Student: One tyrosine stands out on the strands of this site, offering both a ring to lean on and a hydroxyl for hydrogen bonds. It belongs to our target, a DUF4440 domain-containing protein from Ditylenchus destructor.

The target sequence is: MPLSQTEIDSLINDFIEKFDQGMAKHDAKALAELYHPHATFVTTGVKCDYGREAILKALKLFLESVPPLFKMHPELNVEAGNGEYLITRGYYTWKDATKRPYEIIFKKGSDGKYLAYHDEMGV

The starting minibinder, of 67 residues, is: MSYEELFSEFKRAVSEAEDVEEIFLTVARFLDKLREDYQENGDDPEEYRESIRELIETRREVLRERR

How do the two meet?

Tutor: The binder lays its second and third helices across the target's strands, with the second covering that tyrosine, Y85. All structures here, and all verdicts on whether binding rises, falls or holds, are computed rather than measured. Each step makes one substitution in the current lead, the best design so far.

Student: Which way does A28R shift affinity?

Tutor: Downward; predicted affinity drops. The binder's A28, on the second helix, rests against target Y85, and with arginine there is no reliable bound arrangement. The space probably fits a methyl group but not a long, charged chain.

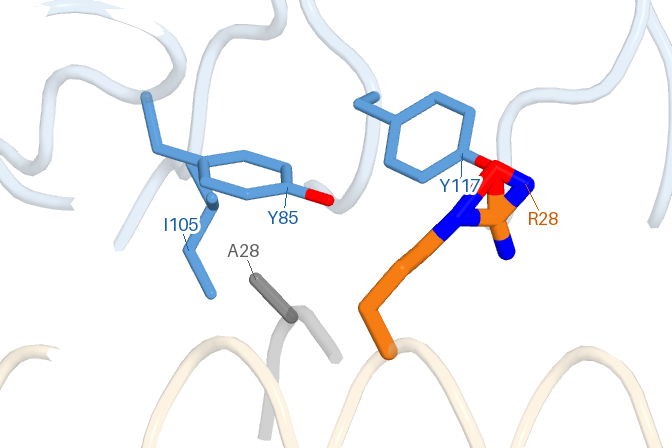
A28R beside target Y85, I105 and Y117, with the old side chain gray, the new one orange and target residues blue. In every panel, a dashed line is a polar contact in that particular model; some don't hold up in repeat predictions, and the text doesn't count them.

Student: Does Q39N impair binding?

Tutor: Yes, modelled binding is impaired. The binder's Q39, on the second helix, hydrogen-bonds to H38 in a target loop. Asparagine has the same amide on a shorter stalk and may fall short, though the variant's placement is too uncertain to tell.

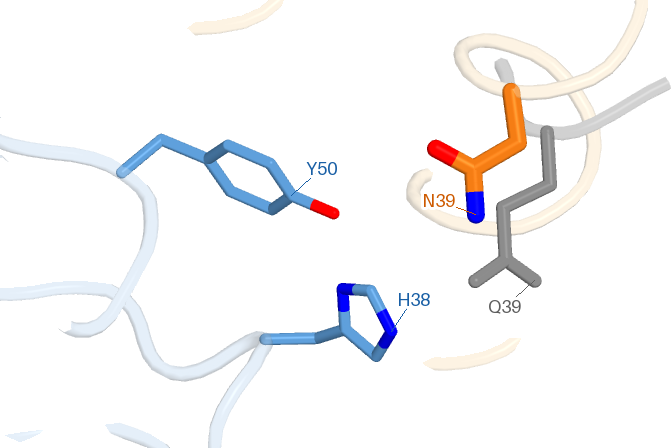
Q39N with target H38 and Y50.

Student: Characterise the outcome of L25Q.

Tutor: Weaker predicted binding. The binder's L25, also on the second helix, covers target A80, G81 and Y85. Glutamine yields no dependable complex, perhaps because its polar amide suits this largely nonpolar patch poorly.

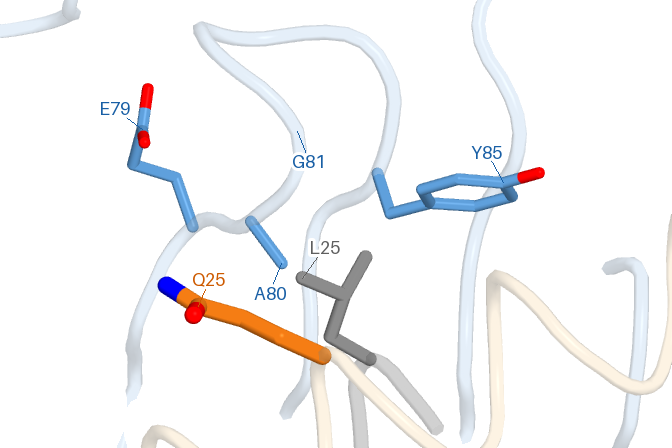
L25Q with target E79, A80, G81 and Y85.

Student: Is R49F bad news for binding?

Tutor: No, it is predicted to be very good news. On the third helix, the binder's R49 only grazes target C48, whereas phenylalanine lies against C48, D49 and Y50. A flat, hydrophobic ring likely covers this strand better than a flexible, charged chain. Binder I52 loses target C48, but binder R35, Y38 and Q39 gain packing on target Y117, Y50 and H38, respectively. This becomes the current lead.

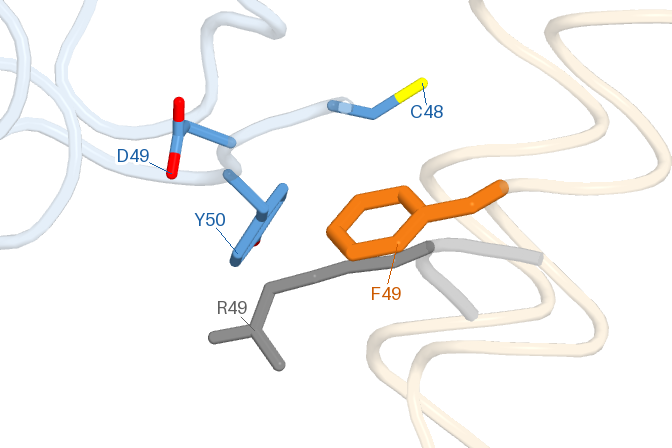
R49F with target C48, D49 and Y50.

Student: Is L25A an improvement on the current lead?

Tutor: No, a large computed setback. Alanine keeps target A80 but loses G81 and Y85, suggesting that leucine's reach matters.

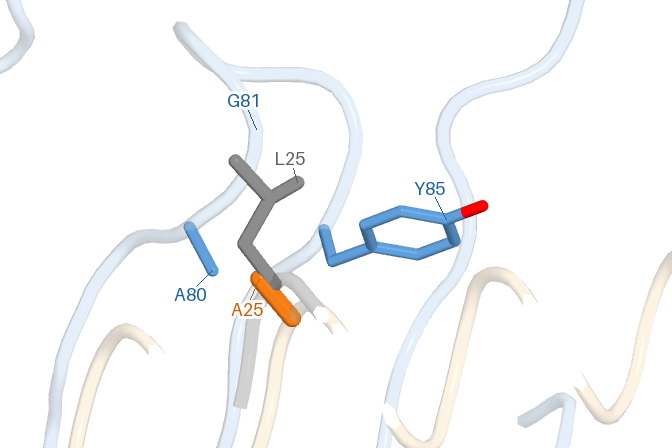
L25A with target A80, G81 and Y85.

Student: Which way does L25V move affinity?

Tutor: Sharply downward, in the prediction. Valine also touches only target A80, and binder F24 loses its packing on target E103. Being hydrophobic seems insufficient if the side chain is short.

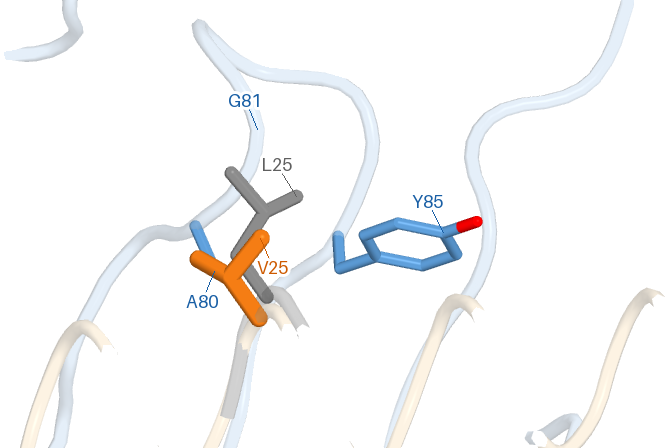
L25V with target A80, G81 and Y85.

Student: Does L63I harm binding?

Tutor: Yes, predicted binding suffers badly. The binder's L63, on the third helix, merely brushes target R89, and isoleucine makes no lasting contact. So small a loss does not explain the drop. Branching near the backbone may suit the helix less well.

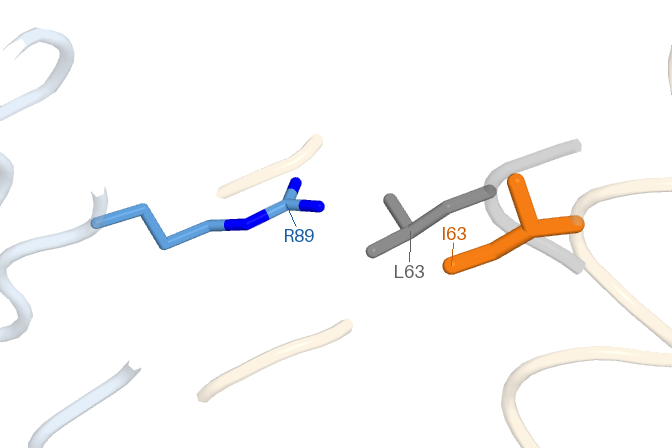
L63I with target R89.

Student: How would you describe the outcome of F24Y?

Tutor: Improved binding, as modelled. The binder's F24, on the second helix, lies against target I87, R89 and E103. Tyrosine keeps the packing on I87 and E103 and hydrogen-bonds to R89 and E103. Its hydroxyl plausibly satisfies the charged pair while the ring still covers the hydrophobic isoleucine. The current lead now carries R49F and F24Y.

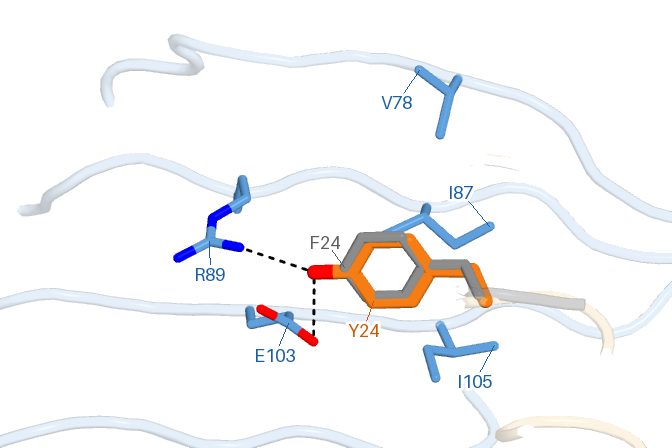
F24Y with target V78, I87, R89, E103 and I105.

Student: Is R67E bad news?

Tutor: Neither good nor bad, by the prediction. At the binder's tail, neither residue holds a contact with the target, which is probably why reversing the charge matters little. R67 stays.

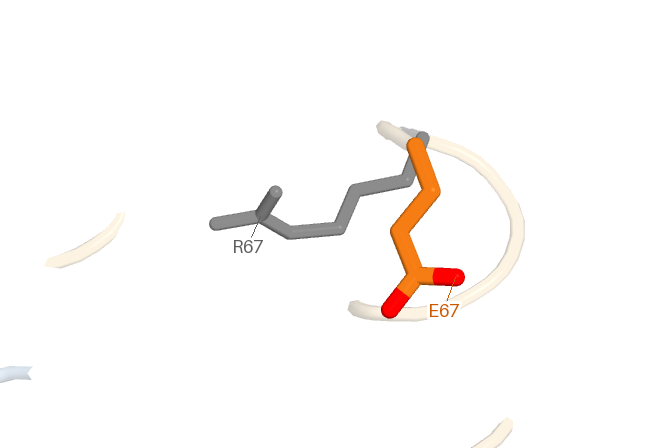
R67E, with no target residue close enough to be drawn.

Student: Does P45L improve on the current lead?

Tutor: No, it is predicted to be far worse. Neither residue at this third-helix position engages the target, yet the binder shifts. Binder R35 and Q39 lose hydrogen bonds to target Y117 and H38. Binder Y24 picks up target V78, while binder E21 meets target A80 and nears the like-charged E79. Proline may help set how the helices sit.

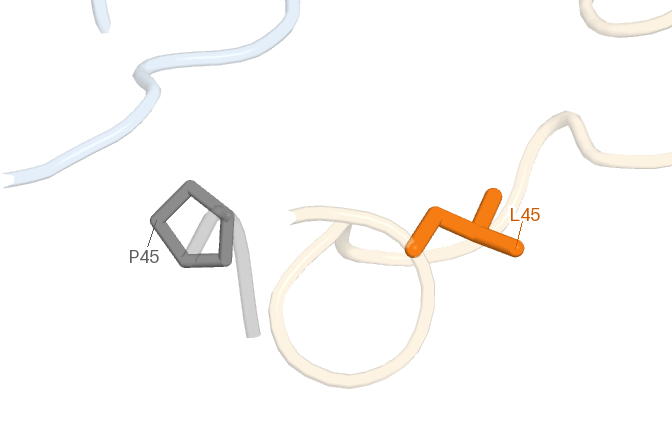
P45L, with the old binder laid onto the new pose and no target residue close enough to be drawn.

Student: In which direction does D44P take affinity?

Tutor: Downward; affinity likely drops. The binder's D44, in the loop before the third helix, has no stable target contact, while proline touches target Y50. Binder Y24, L31 and I52 also gain packing, though binder F49 loses target D49. The contacts do not readily explain the decline; proline may constrain the loop awkwardly.

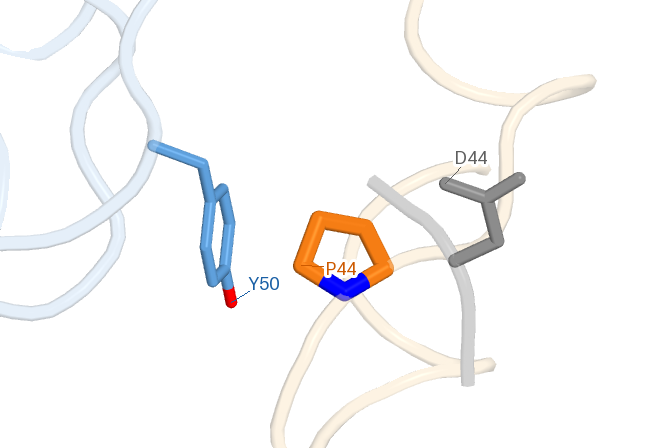
D44P with target Y50, the old binder laid onto the new pose.

Student: Does D32E impair binding?

Tutor: No, predicted binding is left intact. The binder's D32, on the second helix, forms a salt bridge with target K107 and hydrogen-bonds to Y85 and Y117, despite the nearby negative E84. Glutamate keeps the bridge and the Y85 bond, losing the Y117 bond but adding packing on Y85 and K107. Either acid seems to serve, and D32 stays.

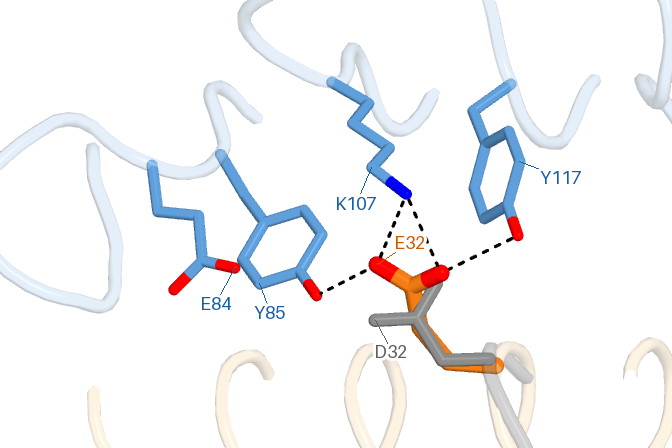
D32E with target E84, Y85, K107 and Y117.

Student: Characterise the outcome of I56T.

Tutor: Impaired binding is predicted. The binder's I56, on the third helix, nestles against target V42, H118 and E120, and threonine retains only E120. Binder I52 regains target C48, but binder Y48 trades its hydrogen bond to target T40 for packing, and binder F49 loses target D49. The smaller, more polar residue probably underfills this spot.

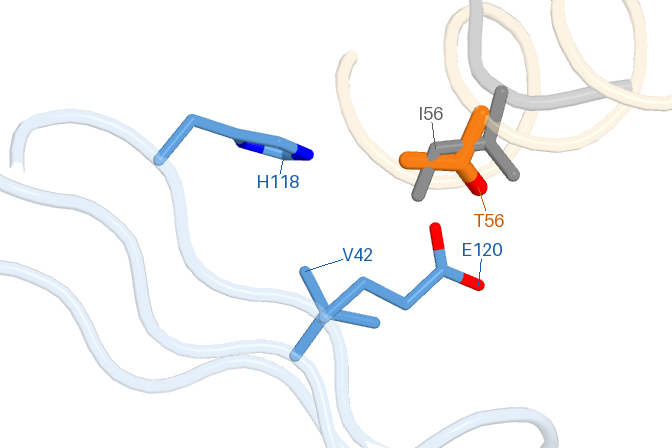
I56T with target V42, H118 and E120.

Student: Is A28W bad news for binding?

Tutor: Yes, very bad news in the prediction. Where alanine sits snugly on target Y85, tryptophan leaves the binder without a credible placement. Since it is uncharged, bulk is the likely problem.

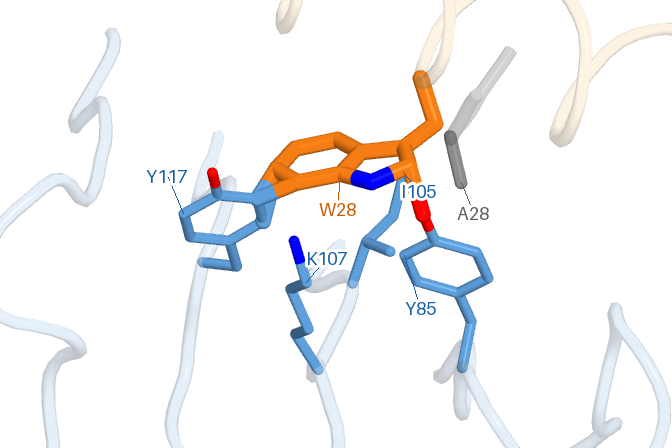
A28W with target Y85, I105, K107 and Y117.

Student: Is A28K an advance on the current lead?

Tutor: No, a large predicted decline, again with no trustworthy complex. Arginine, tryptophan and lysine are all much bigger than alanine, which points to little room beside target Y85.

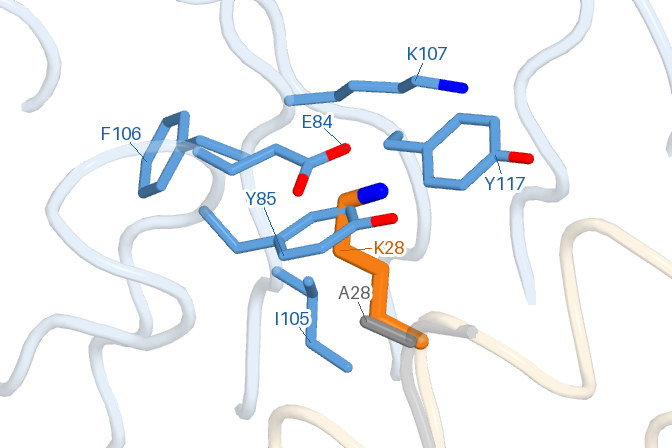
A28K laid onto the earlier design's pose, with target E84, Y85, I105, K107 and Y117.

Student: Which way does Y24S shift affinity?

Tutor: Steeply downward, as computed. Serine still touches target I87 and hydrogen-bonds to R89 and E103, but no longer packs against E103. Binder A28 and R60 gain target I105 and T44, while binder R35, Y38 and Q39 lose packing on target Y117, Y50 and H38. The hydroxyl apparently needs the ring's bulk behind it.

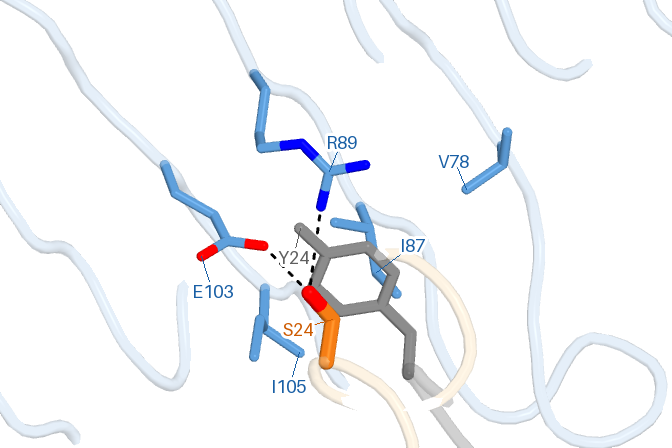
Y24S with target V78, I87, R89, E103 and I105.

Student: Does L25Y weaken binding?

Tutor: No, modelled binding holds. Like leucine, tyrosine spans target A80, G81 and Y85. Binder R29 gains packing on target Y85, while binder E21 approaches the like-charged target E79. Considering glutamine, alanine and valine too, the position seems to need both reach and a substantial nonpolar surface. L25 stays.

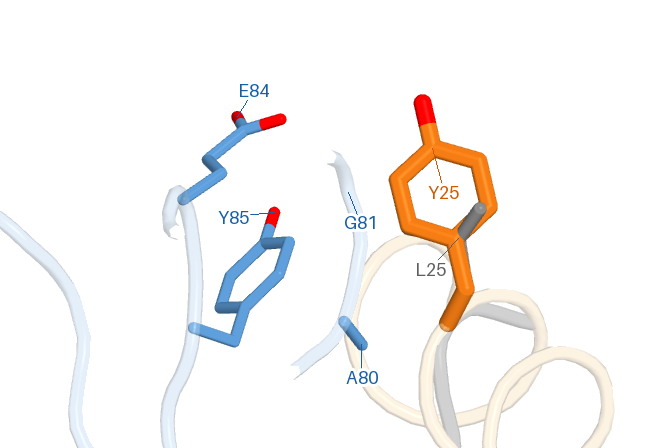
L25Y with target A80, G81, E84 and Y85.

Student: What is the outcome of V20I?

Tutor: Essentially unchanged predicted binding. The binder's V20, on the second helix, skims target L76, and isoleucine skims both L76 and V78. Such glancing contact probably adds little, and V20 stays.

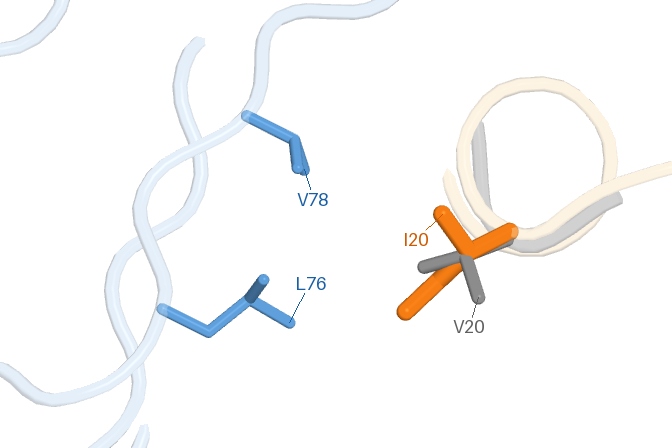
V20I with target L76 and V78.

Student: Is R35Q bad news?

Tutor: Neither good nor bad, according to the prediction. The binder's R35, on the second helix, leans on target H38 and Y117 and hydrogen-bonds to Y117, but sits near the positive K107. Glutamine keeps the packing, removes that like-charge pairing and bonds to the backbone of H38 instead. Binder R29 also gains packing on target Y85. The changes may cancel, and R35 stays.

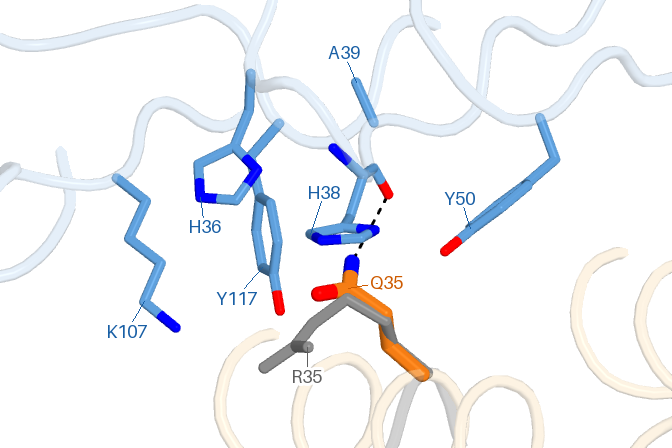
R35Q with target H38, K107 and Y117.

Student: Which design comes out best overall?

Tutor: The one carrying R49F and F24Y. It is predicted to bind far better than the start, with a confidently modelled interface.

Its sequence is: MSYEELFSEFKRAVSEAEDVEEIYLTVARFLDKLREDYQENGDDPEEYFESIRELIETRREVLRERR

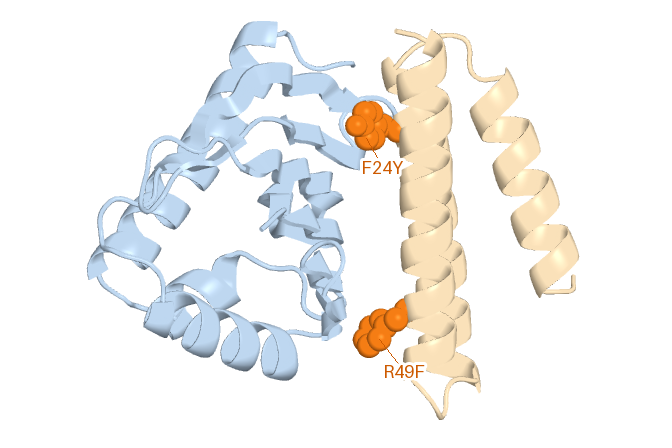
The whole final complex, with the target pale blue, the binder pale orange and the side chains that differ from the start as orange spheres.

Student: So what does this target want from a binder?

Tutor: The predictions favor aromatic rings at two binder positions: phenylalanine at 49, along target C48 to Y50, and tyrosine at 24, covering target I87 while bonding to R89 and E103. Around target Y85, they favor leucine or tyrosine at binder position 25, a small alanine at 28, and either acid at 32 to pair with target K107. Isoleucine is preferred at binder position 56, over target V42 and H118, and glutamine at 39, reaching target H38. Binder R29, R59 and R60 form salt bridges with target E84, E103 and E120, though no step tests them.

Binder positions 20, 35 and 67 tolerate the substitutions tried. The predictions argue against bulk at 28, short side chains or glutamine at 25, and shrinking 24, 39 or 56. They also favor keeping the binder's D44, P45 and L63, which hardly meet the target yet lose predicted affinity when replaced.